# An antibody Fv against the HMA domain of copper-transporting ATPase 2

The starting design is an antibody Fv modelled against an HMA domain of rat copper-transporting ATPase 2. Every structure here is computed, and each outcome reflects a prediction about the interface rather than a measurement of affinity.

Target sequence: ATLPLRIDGMHCKSCVLNIEGNIGQLPGVQNIHVSLENKTAQVQYDSSCITPLFLQTAIEALPPGYF

Starting design: VH: EVQLVESGGGLVQPGGSLRLSCAASGFILIHKYMNWVRQAPGKGLEWVGEIKSISDGSTTHYAESVKGRFTISRDDSKNSLYLQMNSLKTEDTAVYYCARGPGLVVALEGEYDLTDPWGQGTTVTVSS VL: DIVMTQTPLSLSVTPGQPASISCKSSQSLVNSDGYTYLNWVLQKPGQSPQRLIYEVSNRDSGVPDRFSGSGSGTDFTLKISRVEAEDVGVYYCMQLLSPWTFGQGTKLEIK

Backbone model:
């Protein structure tokens, strides 16, 4: 399945890489692409393993220190 | 959707104690810096204190006016923030708000407007 | 603590006319990540504060495009290109470097 997201609060390329790296490793996540310019992400995931709510929560749980 | 709901306010005499609660939904509270802010009647906004995210050690900091009297804590199982207020003074009379610190905000595209809302607040009145 | 100074403290504006509010900080609000942690908050009469502008110039969702924020470092401005009746309230600038501090507020009224 594909999950289109809007992400506010990204400031730089290292924010993008951190999100892609951490979320891309989650069980059930097949691919993630984050666009800093559009403030969006596209997540390809196995809906039997992981939910949209969990993905949203997992992104927001990333440490705020990279702000 | 992100929501913050404050509760626990009331009327209390000087020297008394009160515990405020802030229930969070739509995000996991321990991953965010959380703040308490108050507003005395007819006055501006005043920061009370913060608790840092779990990744930054959950440390707390307080405004000088409340240091030693107020304690911020969290309950992870209830996704809730607390403000324990001891030795209350009349100048502590205010509406108390909890507020989320800066961080990523995520929404489904087209489902919700991205907002970082303040709650309705909870009123504390310290009066003899 | 970072001191936030707003000017003016009160504005009375004819509907349809522009308004401008200045906010100055006692030190730079640019964080080590290169980002500037300055928000504008509106408190309408009888309501809780609501975020209007975050990170200097980004409008929150649902905020009309007649509101704009600008500035850098220590000097920041909130502009309303055409004031409407629903814009009345108190506007606060705030910085989100710990500890948070707020400007004194600017009361906007319609004359």
């Amino acid at each position: 399945a594909t999950l289109p997201l809007r992400i506010d609060g990204m400031h730089c390329k290292s924010c993008v890489l951190n999100i892609e790296g951490n979320i891309g490793q989650l069980p059930g996540v097949q691919n993630i692409h984050v666009s800093l310019e559009n403030k969006t992400a596209q997540v390809q995931y196995d809906s039997s393993c992981i939910t949209p709510l969990f993905l949203q929560t997992a992104i927001e749980a990333l440490p705020p220190g990279y702000f | 959707e992100v929501q913050l709901v404050e509760s626990g306010g009331g009327l209390v005499q000087p020297g008394g104690s009160l515990r405020l609660s802030c229930a969070a939904s739509g995000f996991i509270l321990i991953h965010k810096y959380m703040n308490w802010v108050r507003q005395a009647p007819g006055k501006g906004l005043e920061w009370v204190g913060e608790i840092k995210s779990i990744s930054d050690g959950s440390t707390t900091h307080y405004a000088e006016s409340v240091k030693g009297r107020f304690t911020i804590s969290r309950d992870d199982s209830k996704n809730s923030l607390y403000l324990q207020m001891n030795s209350l003074k009349t100048e502590d009379t205010a509406v108390y708000y909890c507020a989320r610190g800066p961080g990523l905000v995520v929404a489904l595209e087209g489902e919700y407007d991205l907002t970082d809302p303040w709650g309705q607040g909870t009123t504390v009145t310290v009066s003899s | 603590d970072i001191v936030m100074t707003q000017t003016p403290l009160s504005l009375s504006v004819t509907p349809g006319q522009p308004a401008s509010i200045s906010c100055k900080s006692s030190q730079s609000l640019v964080n080590s990540d290169g980002y500037t942690y300055l928000n504008w908050v509106l408190q309408k009469p009888g309501q809780s504060p609501q975020r209007l502008i975050y990170e200097v110039s980004n409008r929150d969702s649902g905020v009309p495009d007649r509101f704009s924020g600008s500035g850098s470092g220590t000097d920041f401005t909130l502009k309303i290109s055409r004031v409407e009746a629903e814009d009345v309230g108190v506007y606060y600038c705030m910085q989100l470097l710990s500890p948070w501090t707020f400007g004194q507020g600017t009361k906007l009224e319609i004359k």

Residues are numbered sequentially along each chain. CDR-H3 lies along a target strand, with VH V105, A107 and E109 making backbone hydrogen bonds to target D8, R6 and P4. The side chains of VH L104, V106 and L108 pack between that strand and the target's helices. To one side, CDR-H1 meets target T57, A61 and P64. To the other, VL Y35, Y37 and E55 gather around target H11.

## CDR-L1 and the target histidine

Step 1, VL Y35T, is predicted to stabilize the complex. Tyrosine rests against target H11, whereas threonine both touches it and forms a hydrogen bond, perhaps because its hydroxyl sits closer to the backbone. This design becomes the reference, the best so far, on which later steps build and against which they are judged.

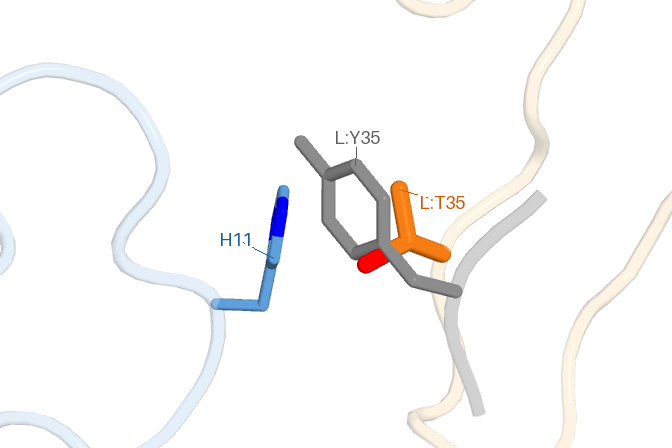
VL Y35T beside target H11, with the old side chain in gray, the new one in orange and the target in blue. Dashes in these pictures mark polar contacts in a single prediction; the text follows the consensus of the predictions, so the two can differ.

## CDR-H3 along the target strand

In step 2, VH L108P probably destabilizes the predicted complex. Leucine's contact with target L3 gives way to one between proline and target Q56. Proline also restricts the backbone, which may suit this strand-like segment poorly. The reference keeps leucine.

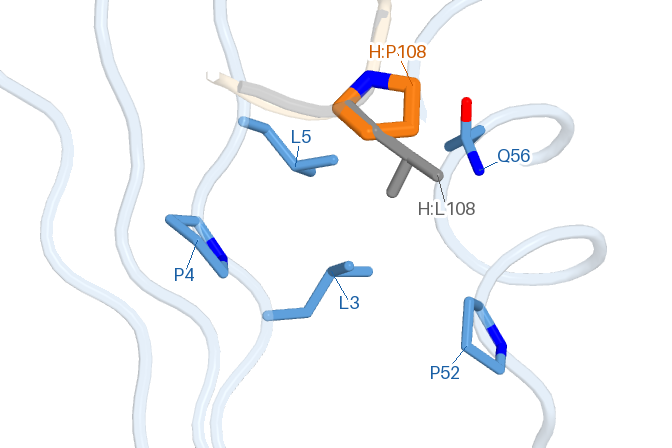
VH L108P with target L3, P4, L5, P52 and Q56.

Step 3, VH Y112W, leaves predicted stability about the same. Tyrosine has no consistent partner, while tryptophan lies against target R6, which also gains a salt bridge to VH E109. Packing on target L3 and F67 is reduced elsewhere, possibly offsetting these gains. The substitution is not kept.

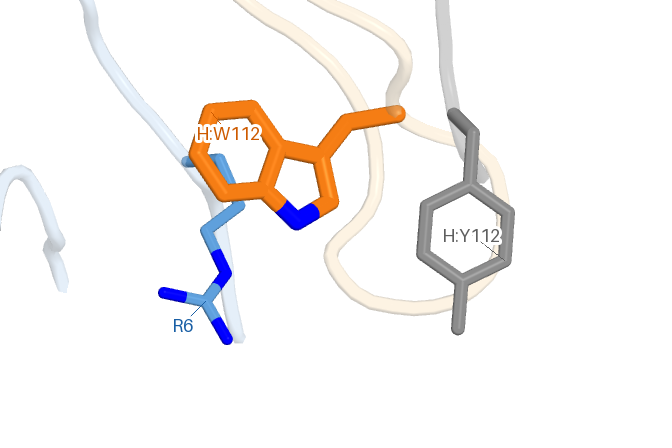
VH Y112W beside target R6.

VH V106R, in step 4, is predicted to destabilize the complex greatly. Valine nestles among target L5, I7, Q56, I59 and E60, with a hydrogen bond from its backbone to E60. With arginine, the Fv has no reliable placement. A long, charged side chain is presumably hard to accommodate in this compact, largely nonpolar site, and valine stays.

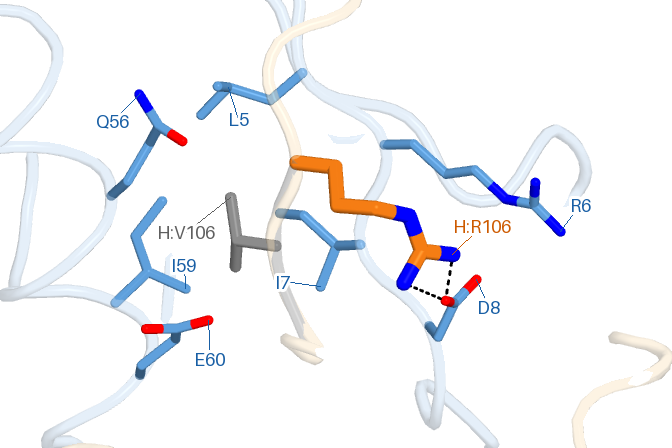
VH V106R among target L5, R6, I7, D8, Q56, I59 and E60.

Step 5 introduces VH E109H, for which a large destabilization is predicted. Glutamate pairs with the backbone of target P4 and touches P4 and R6; the histidine variant's position is too uncertain to assign contacts. Histidine could make the same backbone bond, so the loss of negative charge near R6 is a plausible cause. The reference is unchanged.

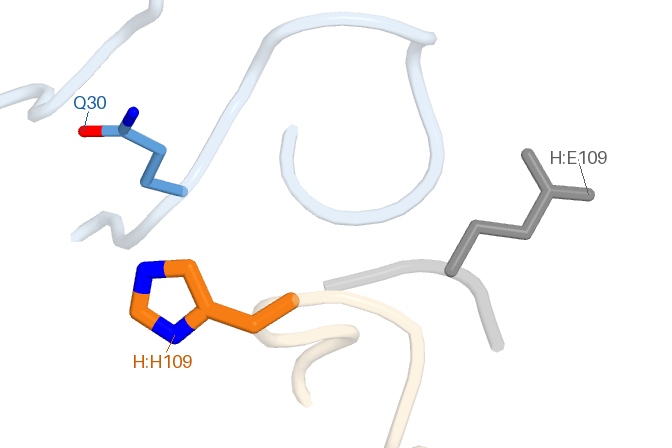
VH E109H with target Q30, the old binder superimposed on the new pose.

With VH L104W, step 6 is predicted to destabilize the complex severely. Leucine fits against target G9, M10 and I19, but the tryptophan variant finds no convincing binding mode and is discarded. Both residues are hydrophobic, which suggests a problem of size or shape.

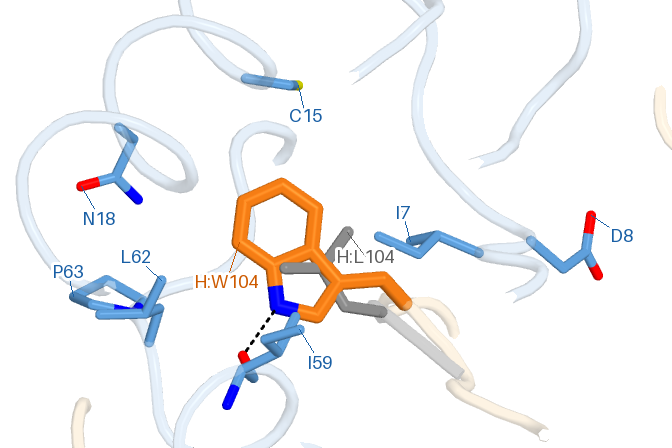
VH L104W with target I7, D8, C15, N18, I59, L62 and P63.

## The target's C-terminal loop

Step 7, VH P102F, is predicted to stabilize the complex. Proline touches only target F67, while phenylalanine also reaches H11, P64 and Y66. The gain may come from filling space between two target loops. Elsewhere, VH I28 and H31 pick up contacts with target E60, and VL T35 loses its hydrogen bond to H11. The new reference carries VL Y35T + VH P102F.

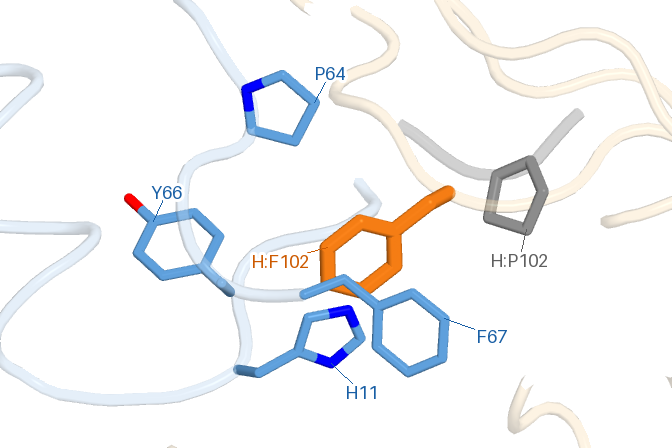
VH P102F among target H11, P64, Y66 and F67.

Step 8 tests VH D56Y, and predicted stability hardly moves. Aspartate, in CDR-H2, only grazes target P64; tyrosine packs against it and hydrogen-bonds to its backbone. Losses elsewhere, including the salt bridge from VH R100 to target D8, may cancel the benefit. Aspartate is retained.

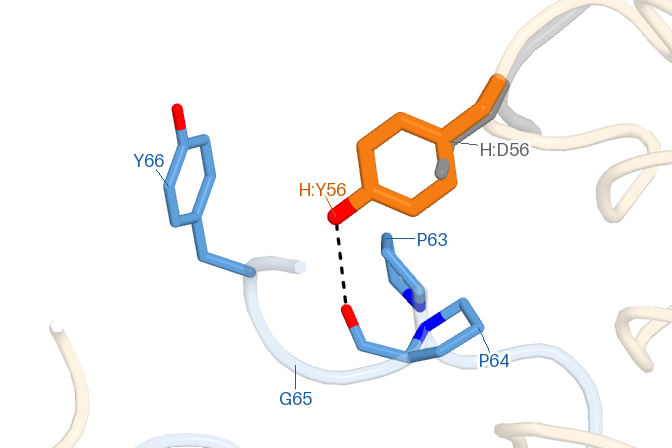
VH D56Y beside target P63, P64, G65 and Y66.

## Around target D8 and H11

Step 9 combines VH V105Y + VL T35F, a pair predicted to destabilize the complex. VH Y105 preserves valine's backbone bond to target D8, and VL F35 packs against target H11, which threonine by now only brushes. However, VH I28 loses its hold on target E60, and the VH R100 salt bridge to D8 disappears. Neither substitution can be blamed alone, and both are dropped.

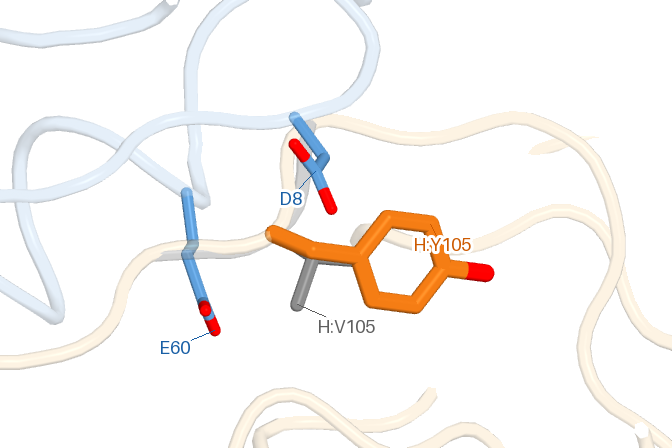
VH V105Y with target D8 and E60.

In step 10, VL E55W is predicted to be roughly neutral. Glutamate touches and hydrogen-bonds to target H11, whereas tryptophan spreads across target G9, M10 and H11. VL D33 now supplies a hydrogen bond to the histidine, so one arrangement appears to replace another of similar value. The reference stands.

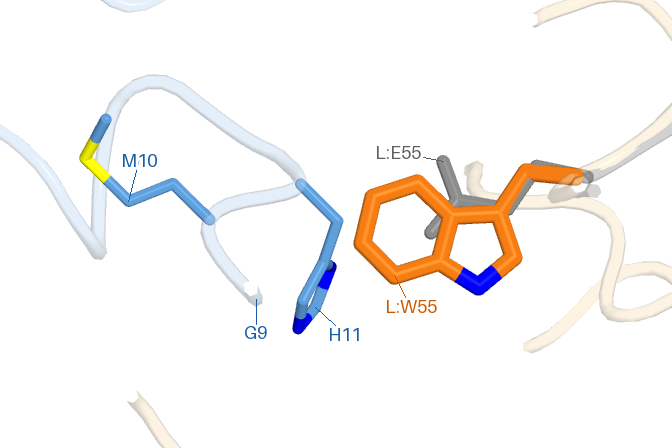
VL E55W beside target G9, M10 and H11.

Together, VH F102L + VL E55N in step 11 are predicted to stabilize the complex. Leucine keeps phenylalanine's contacts with target P64 and Y66 but gives up H11 and F67. Asparagine keeps glutamate's hydrogen bond to H11 without the packing. These contacts do not explain the gain, and neither substitution is tested alone. Both join VL Y35T in the reference.

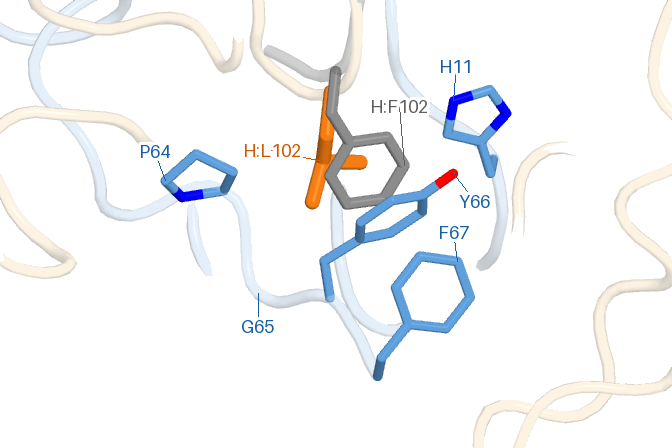
VH F102L among target H11, P64, G65, Y66 and F67.

Step 12, VL N55L, is predicted to destabilize the complex sharply. Asparagine's hydrogen bond to target H11 is lost, leucine finds no lasting partner, and the Fv sits differently. Glutamate, tryptophan and asparagine all engage H11, so some contact with it may matter more than this particular bond. Asparagine stays.

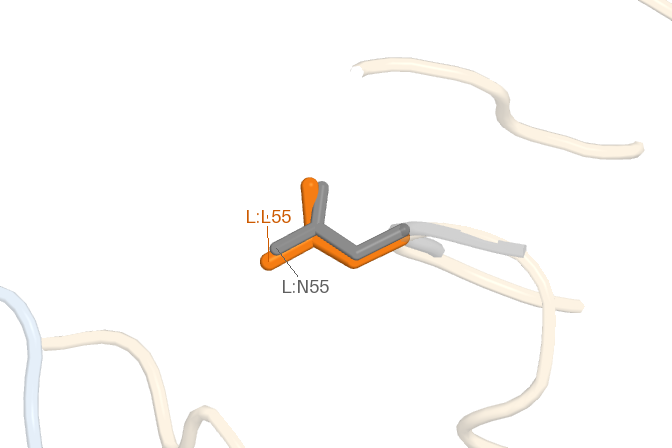
VL N55L, with the old binder superimposed on the new pose and no target residue near enough to draw.

## VL and target F67

For VL Y37L + VL L96V, step 13, the prediction is a large destabilization. In the reference, VL Y37 spans target H11 and F67, while VL L96 only skims F67. The variant cannot be placed reliably and is set aside. Losing the aromatic ring is a plausible cause, although the two substitutions cannot be separated.

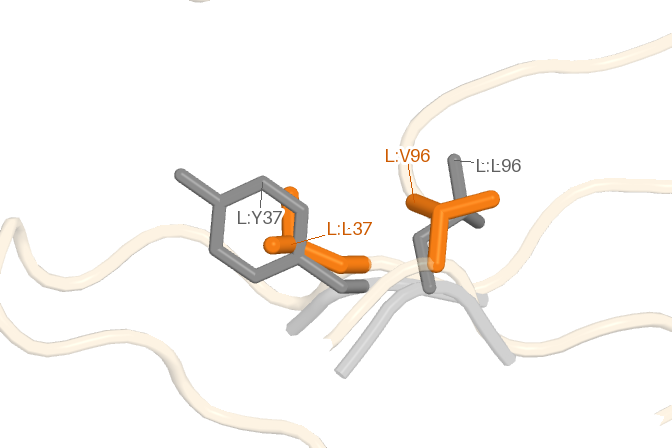
VL Y37L + VL L96V, with the old binder overlaid on the new pose and no target residue within drawing range.

Step 14, VL L97Y in CDR-L3, is predicted to destabilize the complex strongly. Both side chains lie against target F67, so the local contact does not explain the result. The larger ring may shift the wider interface, since VH contacts rearrange, with losses at target I7, E60 and P64. Leucine remains.

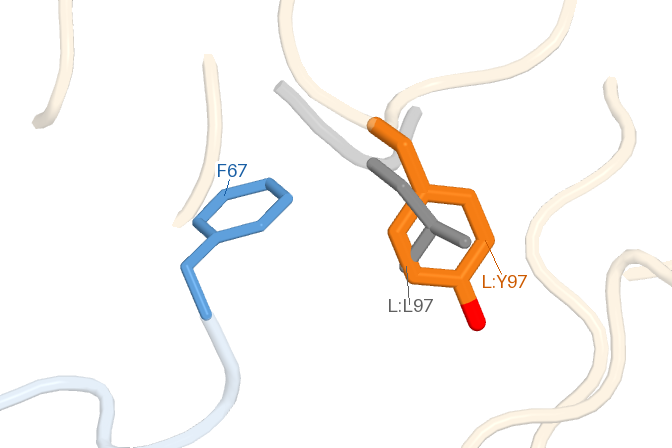
VL L97Y beside target F67.

## CDR-H1 and the target helix

In step 15, VH H31I is predicted to destabilize the complex greatly. Histidine rests on target E60 and A61, whereas the isoleucine variant has no dependable pose and is not adopted. A branched, nonpolar side chain may be a poor neighbour for the charged E60.

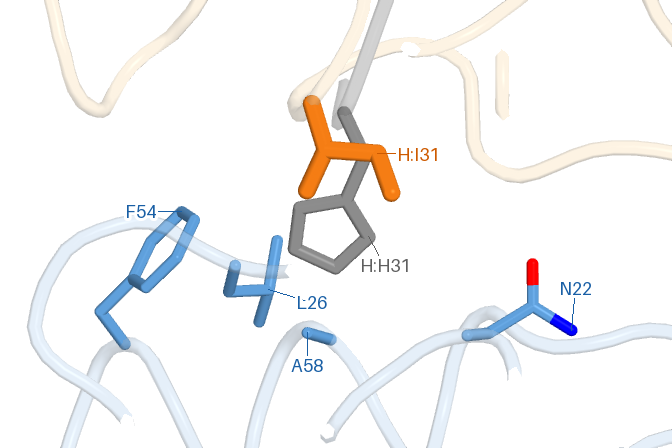
VH H31I with target N22, L26, F54 and A58, the old binder superimposed on the new pose.

## The whole interface

The best design is the reference from step 11, which differs from the start by VH P102L + VL Y35T + VL E55N. Its complex is predicted to be far more stable than the starting one, although confidence in the modelled interface is moderate.

Final design: VH: EVQLVESGGGLVQPGGSLRLSCAASGFILIHKYMNWVRQAPGKGLEWVGEIKSISDGSTTHYAESVKGRFTISRDDSKNSLYLQMNSLKTEDTAVYYCARGLGLVVALEGEYDLTDPWGQGTTVTVSS VL: DIVMTQTPLSLSVTPGQPASISCKSSQSLVNSDGTTYLNWVLQKPGQSPQRLIYNVSNRDSGVPDRFSGSGSGTDFTLKISRVEAEDVGVYYCMQLLSPWTFGQGTKLEIK

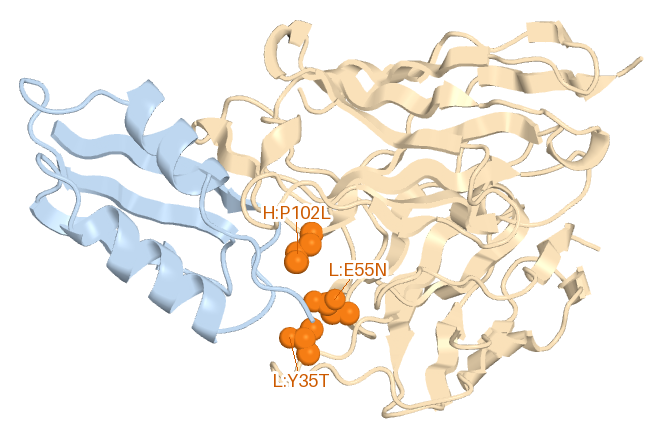
The final complex, with the target in pale blue, the Fv in pale orange and the side chains changed by VH P102L + VL Y35T + VL E55N as orange spheres.

The predictions favor a CDR-H3 that pairs with the backbone of target P4, R6 and D8, presents aliphatic side chains at VH 104, 106 and probably 108, and keeps glutamate at VH 109 near R6. Around target H11, they favor threonine at VL 35 and a residue at VL 55 that engages the histidine. The best combination pairs asparagine there with leucine at VH 102 against target P64 and Y66. They also favor keeping VL Y37 and L97 against target F67, and VH H31 against the helix.

The substitutions to avoid, by these predictions, put a long charged side chain at VH 106, histidine at VH 109, bulky aromatics at VH 104 or VL 97, aliphatic residues at VH 31 or VL 55, and probably proline at VH 108. Larger aromatics at VH 56, VH 112 and VL 55 add local contacts but bring no clear gain in predicted stability.